# Shaping a minibinder for an SMI1/KNR4 family protein

This site on an SMI1/KNR4 family protein from Gammaproteobacteria posed a mixed chemical problem. An exposed helix offered methionines and other nonpolar side chains, with aspartates and arginines close by. A binder had to cover the greasy surface without leaving those charges cut off from both water and a partner.

Target sequence: MSLSVDELAEQIAWKPLDEESGETPELFCSTEEQVLALEAFLNTKLPQDYRWFLRSVGMRLIEDRRIEVRVNGISLEFLDWFRDAVDVLTFTMMASDVDDDGDARIPPNLVVMESSISRDLLLLDVSERNYGKIWYMNGFQGEKDWSGHDYEGLVFLANSFTELLGKIVRCGDEIELDAYDSE

Starting minibinder, 72 residues: DSEIIRKINLMKAIVKQMKKDDVSLGEYEDDWEATYALFQMYKTGMYDELEEVLEKLDNGEMTLEEFRELIN

Folding the sequences together gives this model.
């Protein structure tokens, strides 16, 4: 039995919005114009489940926890919150920027959905080959030449954003994602 | 194309020029971190005058060293 992205989002205990501070759902949701700017930069469309999330749920924290990734049994911290389209665009433009040596922080056609304090990256793939897949990248990995398309250092997390949310819902009181190297 | 992308590129260009001119990035260790931090200050409105400051940088009314001191 597979739940939809909206059904899974309803099961996540998001940190409550502070109405006294003027926080409303509309302030944290991305606008259509912002999502279109991100898609224009990527020169492709976002997967519909993630696009829905940006427009309808928005920039949110999970109450009292962070998403953690286990890599070969070692727990890493990498998420504070899911970002809106403007933050995603900013992260993605910086991480995909190619320096004078031809090196970049991430491979082409990846979207930075979140960057932790340690610069661990949660990545959405929009390439034709891997469309919709979710990857994790350690913050200590430096820039490199990605022209070979081998994804060295990327850790596979999920086949889609919906599947990622499904893993978050199923982690119980501690939100952990099992992951393994992409090889 | 979009105003959002233009602002992000402007921030990246400012940080790159500071590095080129040997102007200290302050507490930020690289231009990636500095660019993100600068854009977050702009996006959140934390410094209400930031857009005016960016215009002064663009038109030469403020030096990059003056700008770096202001955002610390």
């Amino acid at each position: 039995m597979s739940l939809s992205v909206d059904e899974l989002a309803e099961q996540i205990a998001w940190k409550p919005l502070d109405e006294e501070s003027g926080e409303t759902p509309e302030l944290f949701c991305s606008t259509e114009e912002q999502v279109l700017a991100l898609e224009a930069f990527l020169n492709t469309k976002l997967p519909q489940d993630y696009r829905w999330f940006l427009r309808s749920v928005g920039m949110r924290l999970i109450e009292d926890r962070r998403i953690e990734v286990r890599v070969n049994g070692i727990s890493l911290e990498f998420l504070d919150w899911f970002r809106d389209a403007v933050d995603v665009l900013t992260f993605t433009m910086m991480a995909s920027d190619v320096d004078d040596d031809g090196d970049a922080r991430i491979p082409p056609n990846l979207v930075v959905m979140e960057s932790s304090i340690s610069r661990d990256l949660l990545l959405l793939d929009v390439s034709e080959r891997n469309y919709g897949k979710i990857w994790y990248m350690n913050g200590f990995q430096g820039e490199k030449d990605w022209s070979g398309h081998d994804y060295e250092g990327l850790v596979f997390l999920a086949n889609s954003f919906t599947e990622l949310l499904g893993k978050i819902v199923r982690c119980g009181d501690e939100i952990e994602l099992d992951a393994y190297d992409s090889e | 194309d979009s105003e959002i992308i233009r602002k992000i590129n402007l921030m990246k260009a400012i940080v790159k020029q500071m590095k080129k001119d040997d102007v200290s990035l302050g507490e930020y260790e690289d231009d990636w971190e500095a660019t993100y931090a600068l854009f977050q200050m702009y996006k959140t409105g934390m410094y209400d005058e930031l857009e005016e400051v960016l215009e002064k940088l663009d038109n030469g009314e403020m030096t990059l060293e003056e700008f770096r001191e202001l955002i610390n």

All structures and effects on binding described here were computed, and none was tested by experiment. Each variant was made from the best design so far, called the reference, and its mutations were carried forward only if it ranked higher. Mutations always refer to the binder.

## 1. I4E/I8M

In the binder's first helix, Ile4 lay against target Gln34, and Ile8 against target Leu89, Thr90 and Met93. Versus the reference, the I4E/I8M variant was probably the weaker binder. It could not be placed reliably on the target. Either the added charge or the more flexible methionine may have loosened the packing.

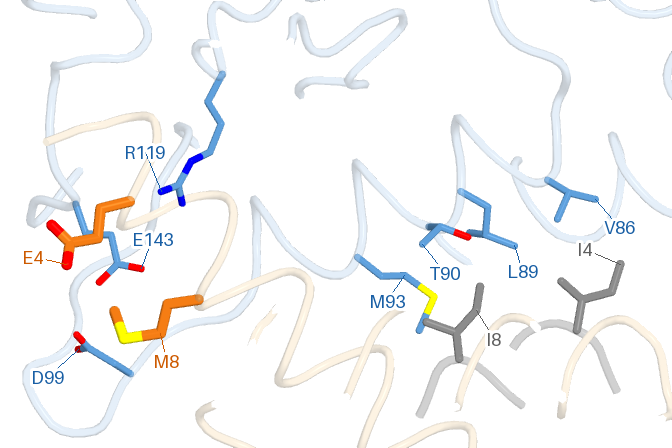
I4E/I8M overlaid on the reference pose, with old side chains gray, new ones orange and target residues, including Leu89, Thr90 and Met93, blue. Dashes in these pictures mark polar contacts in a single prediction; some don't hold up in repeat predictions, and the text doesn't count them.

## 2. I5F/K12R

Binder Ile5 touched target Met93, while binder Lys12 formed a salt bridge with target Asp97. When introduced into this binder, I5F/K12R was predicted to impair binding. No dependable pose emerged. Both mutations kept the chemical class but added bulk, so crowding was a possible cause.

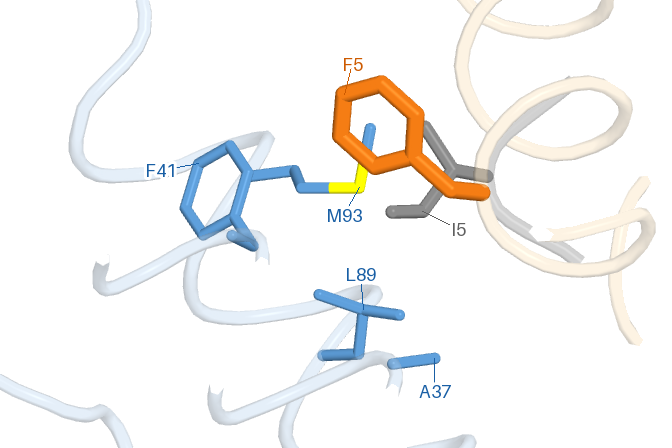
I5F with target Ala37, Phe41, Leu89 and Met93.

## 3. I8W/Q40F/K43R

Binder Ile8 rested on target Leu89, Thr90 and Met93. In the binder's second helix, Gln40 hydrogen-bonded to target Asp87, and Lys43 paired with target Asp84 and Asp87 while touching Val86. Predicted binding with I8W/Q40F/K43R worsened. The new contacts were uncertain, though tryptophan may have been too large, and a phenylalanine side chain could not replace glutamine's hydrogen bond.

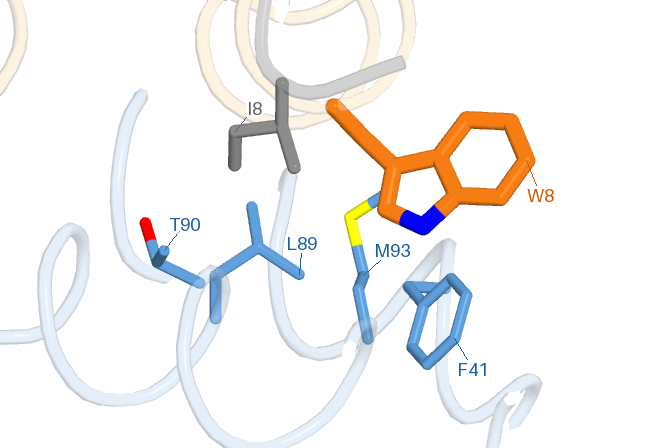
I8W overlaid on the reference pose, with target Phe41, Leu89, Thr90 and Met93.

## 4. I4M/K43T

Binder Ile4 met target Gln34, and binder Lys43 bridged target Asp84 and Asp87. According to the prediction, I4M/K43T made the binder worse at holding the target. Its placement was unresolved. Short, neutral threonine could not form salt bridges, a plausible cost that was not separated from that of I4M.

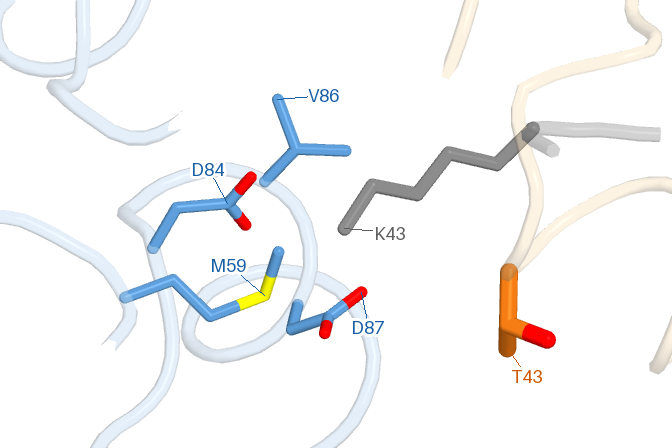
K43T overlaid on the reference pose, with target Met59, Asp84, Val86 and Asp87.

## 5. I4V/I5L/F39Y

Binder Ile4 and Ile5 touched target Gln34 and Met93, respectively, and binder Phe39 covered target Val86 and Thr90. Relative to the reference, I4V/I5L/F39Y made the modelled interaction weaker. No trustworthy arrangement was found. Tyrosine's extra hydroxyl may have fitted poorly, although the two aliphatic swaps could also have mattered.

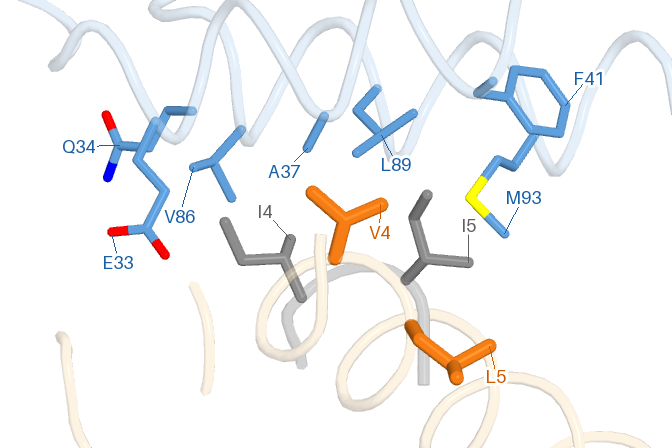
I4V and I5L overlaid on the reference pose, with target residues including Gln34, Ala37, Phe41 and Met93.

## 6. I5V/D22G/F39V

Binder Ile5 leaned on target Met93, and binder Phe39 on target Val86 and Thr90. Asp22, in a binder loop, had no lasting target contact. Versus the reference, the I5V/D22G/F39V variant was probably the stronger binder by far, and it became the new reference.

The pose shifted. Binder Val5 met target Leu89 as well as Met93, while binder Val39 only grazed target Val86 and Thr90. Elsewhere, binder Ile4 reached target Ala37, and binder Tyr36 gained packing and a hydrogen bond with target Asp87. Removing the ring at position 39 may have let the helices settle more favorably, and glycine may have eased the loop, but no mutation was tested alone.

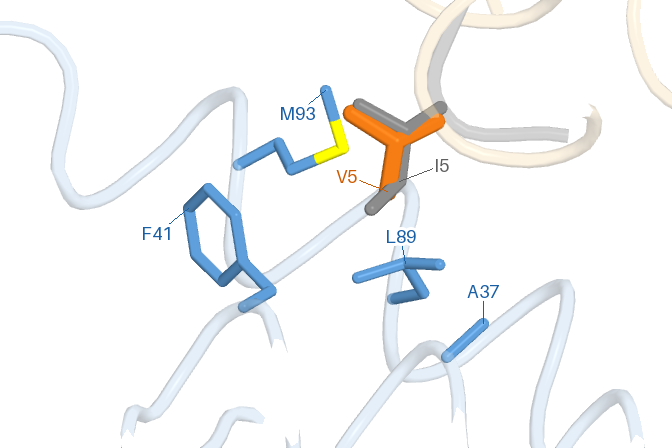
I5V with target Ala37, Phe41, Leu89 and Met93.

## 7. V5I/E33M

Binder Val5 contacted target Leu89 and Met93, and binder Glu33 just brushed target Arg119. When introduced into this binder, V5I/E33M had no appreciable effect on predicted binding, so the reference stood.

Binder Ile5 touched target Phe41 and Met93, binder Met33 lay along target Arg119, and binder Ile4 reached the target's own Glu33. Unless opposing effects cancelled, position 5 accepted either branched residue, suggesting that I5V was not the main source of the previous gain.

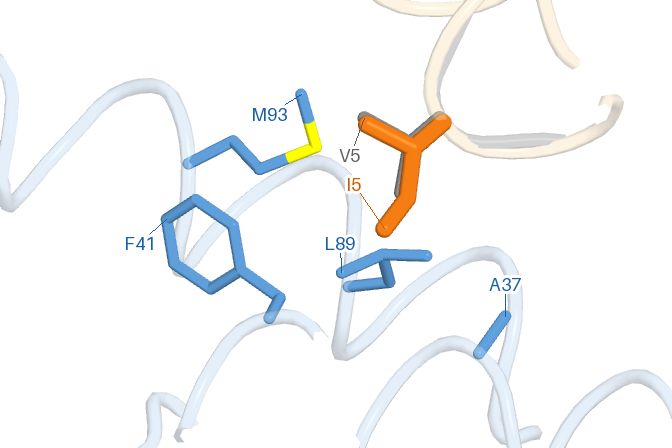
V5I with target Ala37, Phe41, Leu89 and Met93.

## 8. N9L/Q40A/K43L

Binder Asn9 skimmed target Met93, binder Gln40 hydrogen-bonded to target Asp87, and binder Lys43 paired with target Asp84 and Asp87. Predicted binding with N9L/Q40A/K43L worsened sharply.

Binder Leu9 and Leu43 rested against target Met93 and Val86, respectively, but the salt bridges were gone and binder Ala40 found no steady partner. Binder Tyr36 also lost its hydrogen bonds to target Arg83 and Asp87, and binder Val5 left target Leu89. Nonpolar contact apparently could not repay the loss of the polar network.

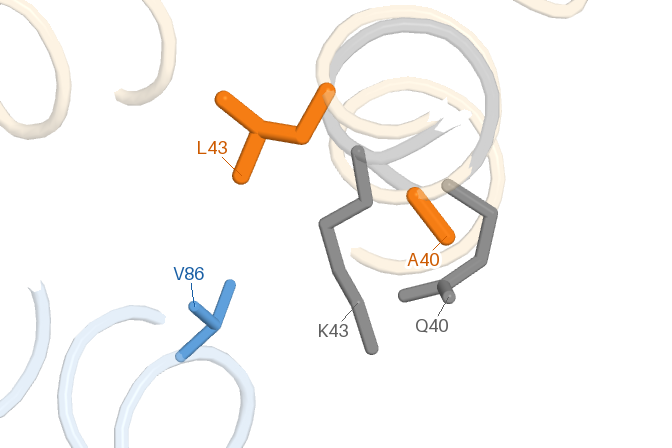
Q40A and K43L with target Val86, the reference binder overlaid on the new pose.

## 9. V5E/I8L

Binder Val5 and Ile8 shared target Leu89 and Met93, with Ile8 also touching target Thr90. According to the prediction, V5E/I8L made the binder far worse at holding the target. The model gave no reliable complex. Burying a carboxylate against nonpolar residues was a likely penalty, and leucine's different branching may have added to it.

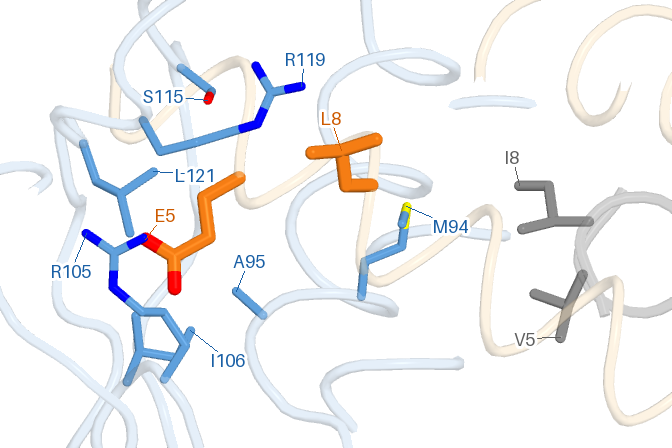
V5E/I8L overlaid on the reference pose, with target residues including Met94, Ala95 and Arg119.

## 10. V23I/R68L

Neither Val23, in a binder loop, nor Arg68, in the binder's fourth helix, touched the target consistently. Relative to the reference, V23I/R68L made the computed interaction stronger, and both mutations were carried forward. The new residues also lacked steady target contacts, so direct interactions did not explain the gain. An effect on the binder's own fold was possible.

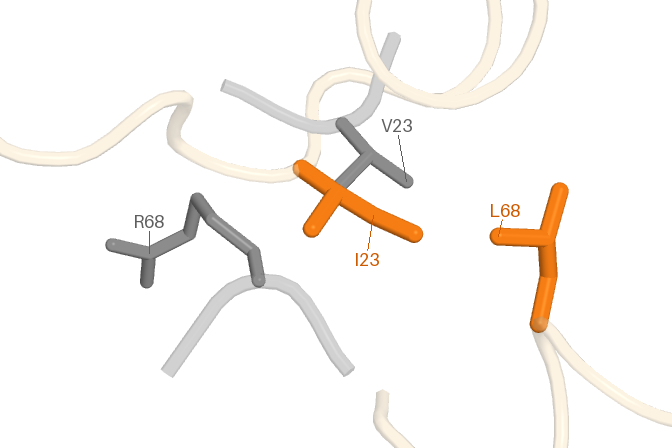
V23I/R68L, with no target residue near enough to be drawn.

## 11. V5R/E33D

In the new reference, binder Val5 sat among target Phe41, Leu89 and Met93, and binder Glu33 formed a salt bridge with target Arg119. Versus this reference, the V5R/E33D variant was probably a much weaker binder.

Binder Asp33 kept the salt bridge. Binder Arg5 touched target Phe41 and Met93 but not Leu89, and binder Val39 lost its contact with target Thr90. A long, charged residue in the nonpolar patch therefore seemed the likelier cause.

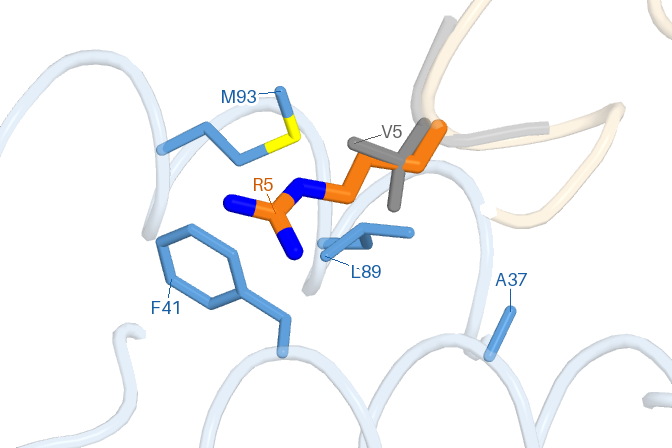
V5R with target Ala37, Phe41, Leu89 and Met93.

## 12. I4T/V5E/W32P

Binder Ile4 touched target Gln34 and Ala37, and binder Val5 occupied the nonpolar patch. Binder Trp32 spread across target Phe91, Met94, Ala95 and Arg119. When introduced into this binder, I4T/V5E/W32P was expected to impair binding severely. No credible pose remained, perhaps because both interface helices had lost nonpolar surface at once.

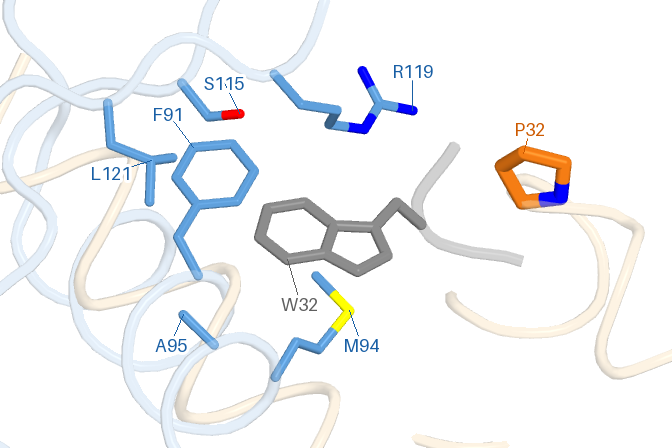
W32P overlaid on the reference pose, with target residues including Phe91, Met94, Ala95 and Arg119.

## 13. V5E/I8L/W32P

Binder Val5 and Ile8 covered target Leu89 and Met93, while binder Trp32 covered the surface around target Met94. Modelled binding with V5E/I8L/W32P worsened greatly. The contacts could not be assigned. V5E/I8L had already fared badly in an earlier reference, so this result said little about proline itself.

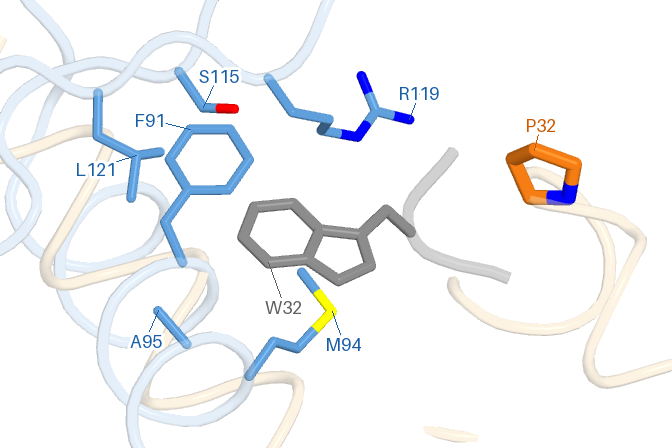
W32P laid onto the reference pose, with target residues including Phe91, Met94 and Arg119.

## 14. I4Q/K12M/W32I

Binder Ile4 met target Gln34 and Ala37, and binder Lys12 touched target Met94 while pairing with Asp97. Binder Trp32 lay over target Phe91, Met94, Ala95 and Arg119. According to the prediction, I4Q/K12M/W32I made the binder much worse at holding the target. Its position was left uncertain. Methionine could not keep the salt bridge, and isoleucine lacked tryptophan's broad face, but any of the three mutations could have been responsible.

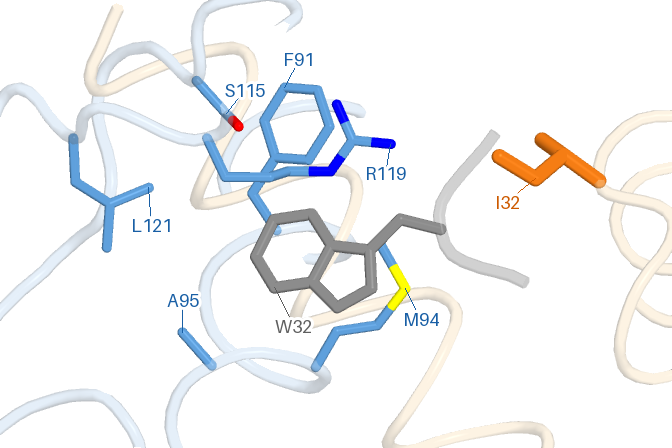
W32I overlaid on the reference pose, with target residues including Phe91, Met94, Ala95 and Arg119.

## 15. V5E/W32P

Binder Val5 engaged the patch around target Met93, and binder Trp32 the one around target Met94. Relative to the reference, V5E/W32P made the predicted interaction far weaker. Again the binder could not be placed with confidence, even with positions 4 and 8 intact. A buried charge, the missing indole ring and proline's constraint on the backbone were all plausible causes.

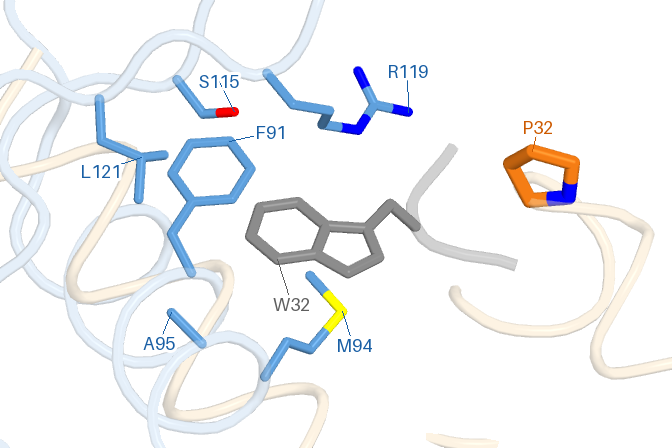
W32P superimposed on the reference pose, with target residues including Phe91, Met94 and Arg119.

## What the predictions favored

Variant 10 was the best design overall. It carried I5V/D22G/V23I/F39V/R68L and was predicted to bind far better than the start, with a confidently modelled interface.

Final sequence: DSEIVRKINLMKAIVKQMKKDGISLGEYEDDWEATYALVQMYKTGMYDELEEVLEKLDNGEMTLEEFLELIN

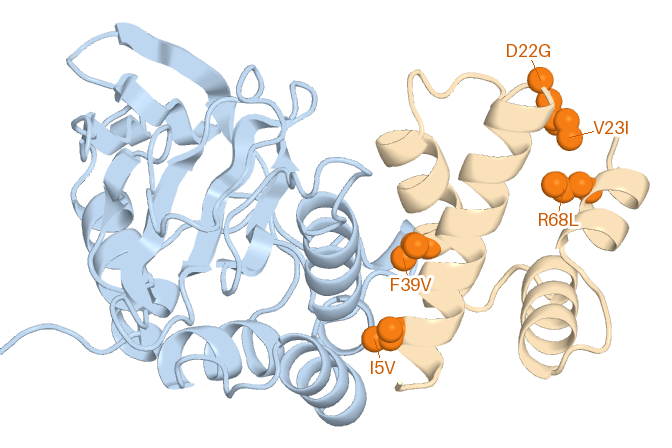
The final complex, with the target pale blue, the binder pale orange and side chains that differ from the start as orange spheres.

On the binder's first helix, the predictions favored branched nonpolar residues: Ile4 against target Gln34 and Ala37, valine or isoleucine at position 5 near target Phe41 and Met93, and Ile8 over target Leu89, Thr90 and Met93. On the second helix, they favored the broad ring of Trp32, which shared target Met94 with binder Thr35, and probably a small residue at position 39 facing target Thr90.

Around this core, the favored design matched the target's charges. Binder Lys12 paired with target Asp97, binder Asp30 and Glu33 with target Arg119, and binder Lys43 with target Asp84 and Asp87. Binder Tyr36 and Gln40 hydrogen-bonded to target Asp87, and the tyrosine also to target Arg83.

Because mutations came in groups, preferences at single positions remained inferences. With that caution, the predictions argued against charge at binder position 5, extra bulk at positions 5, 8 and 39, replacing Trp32, and trading the partners of the target's aspartates for nonpolar side chains.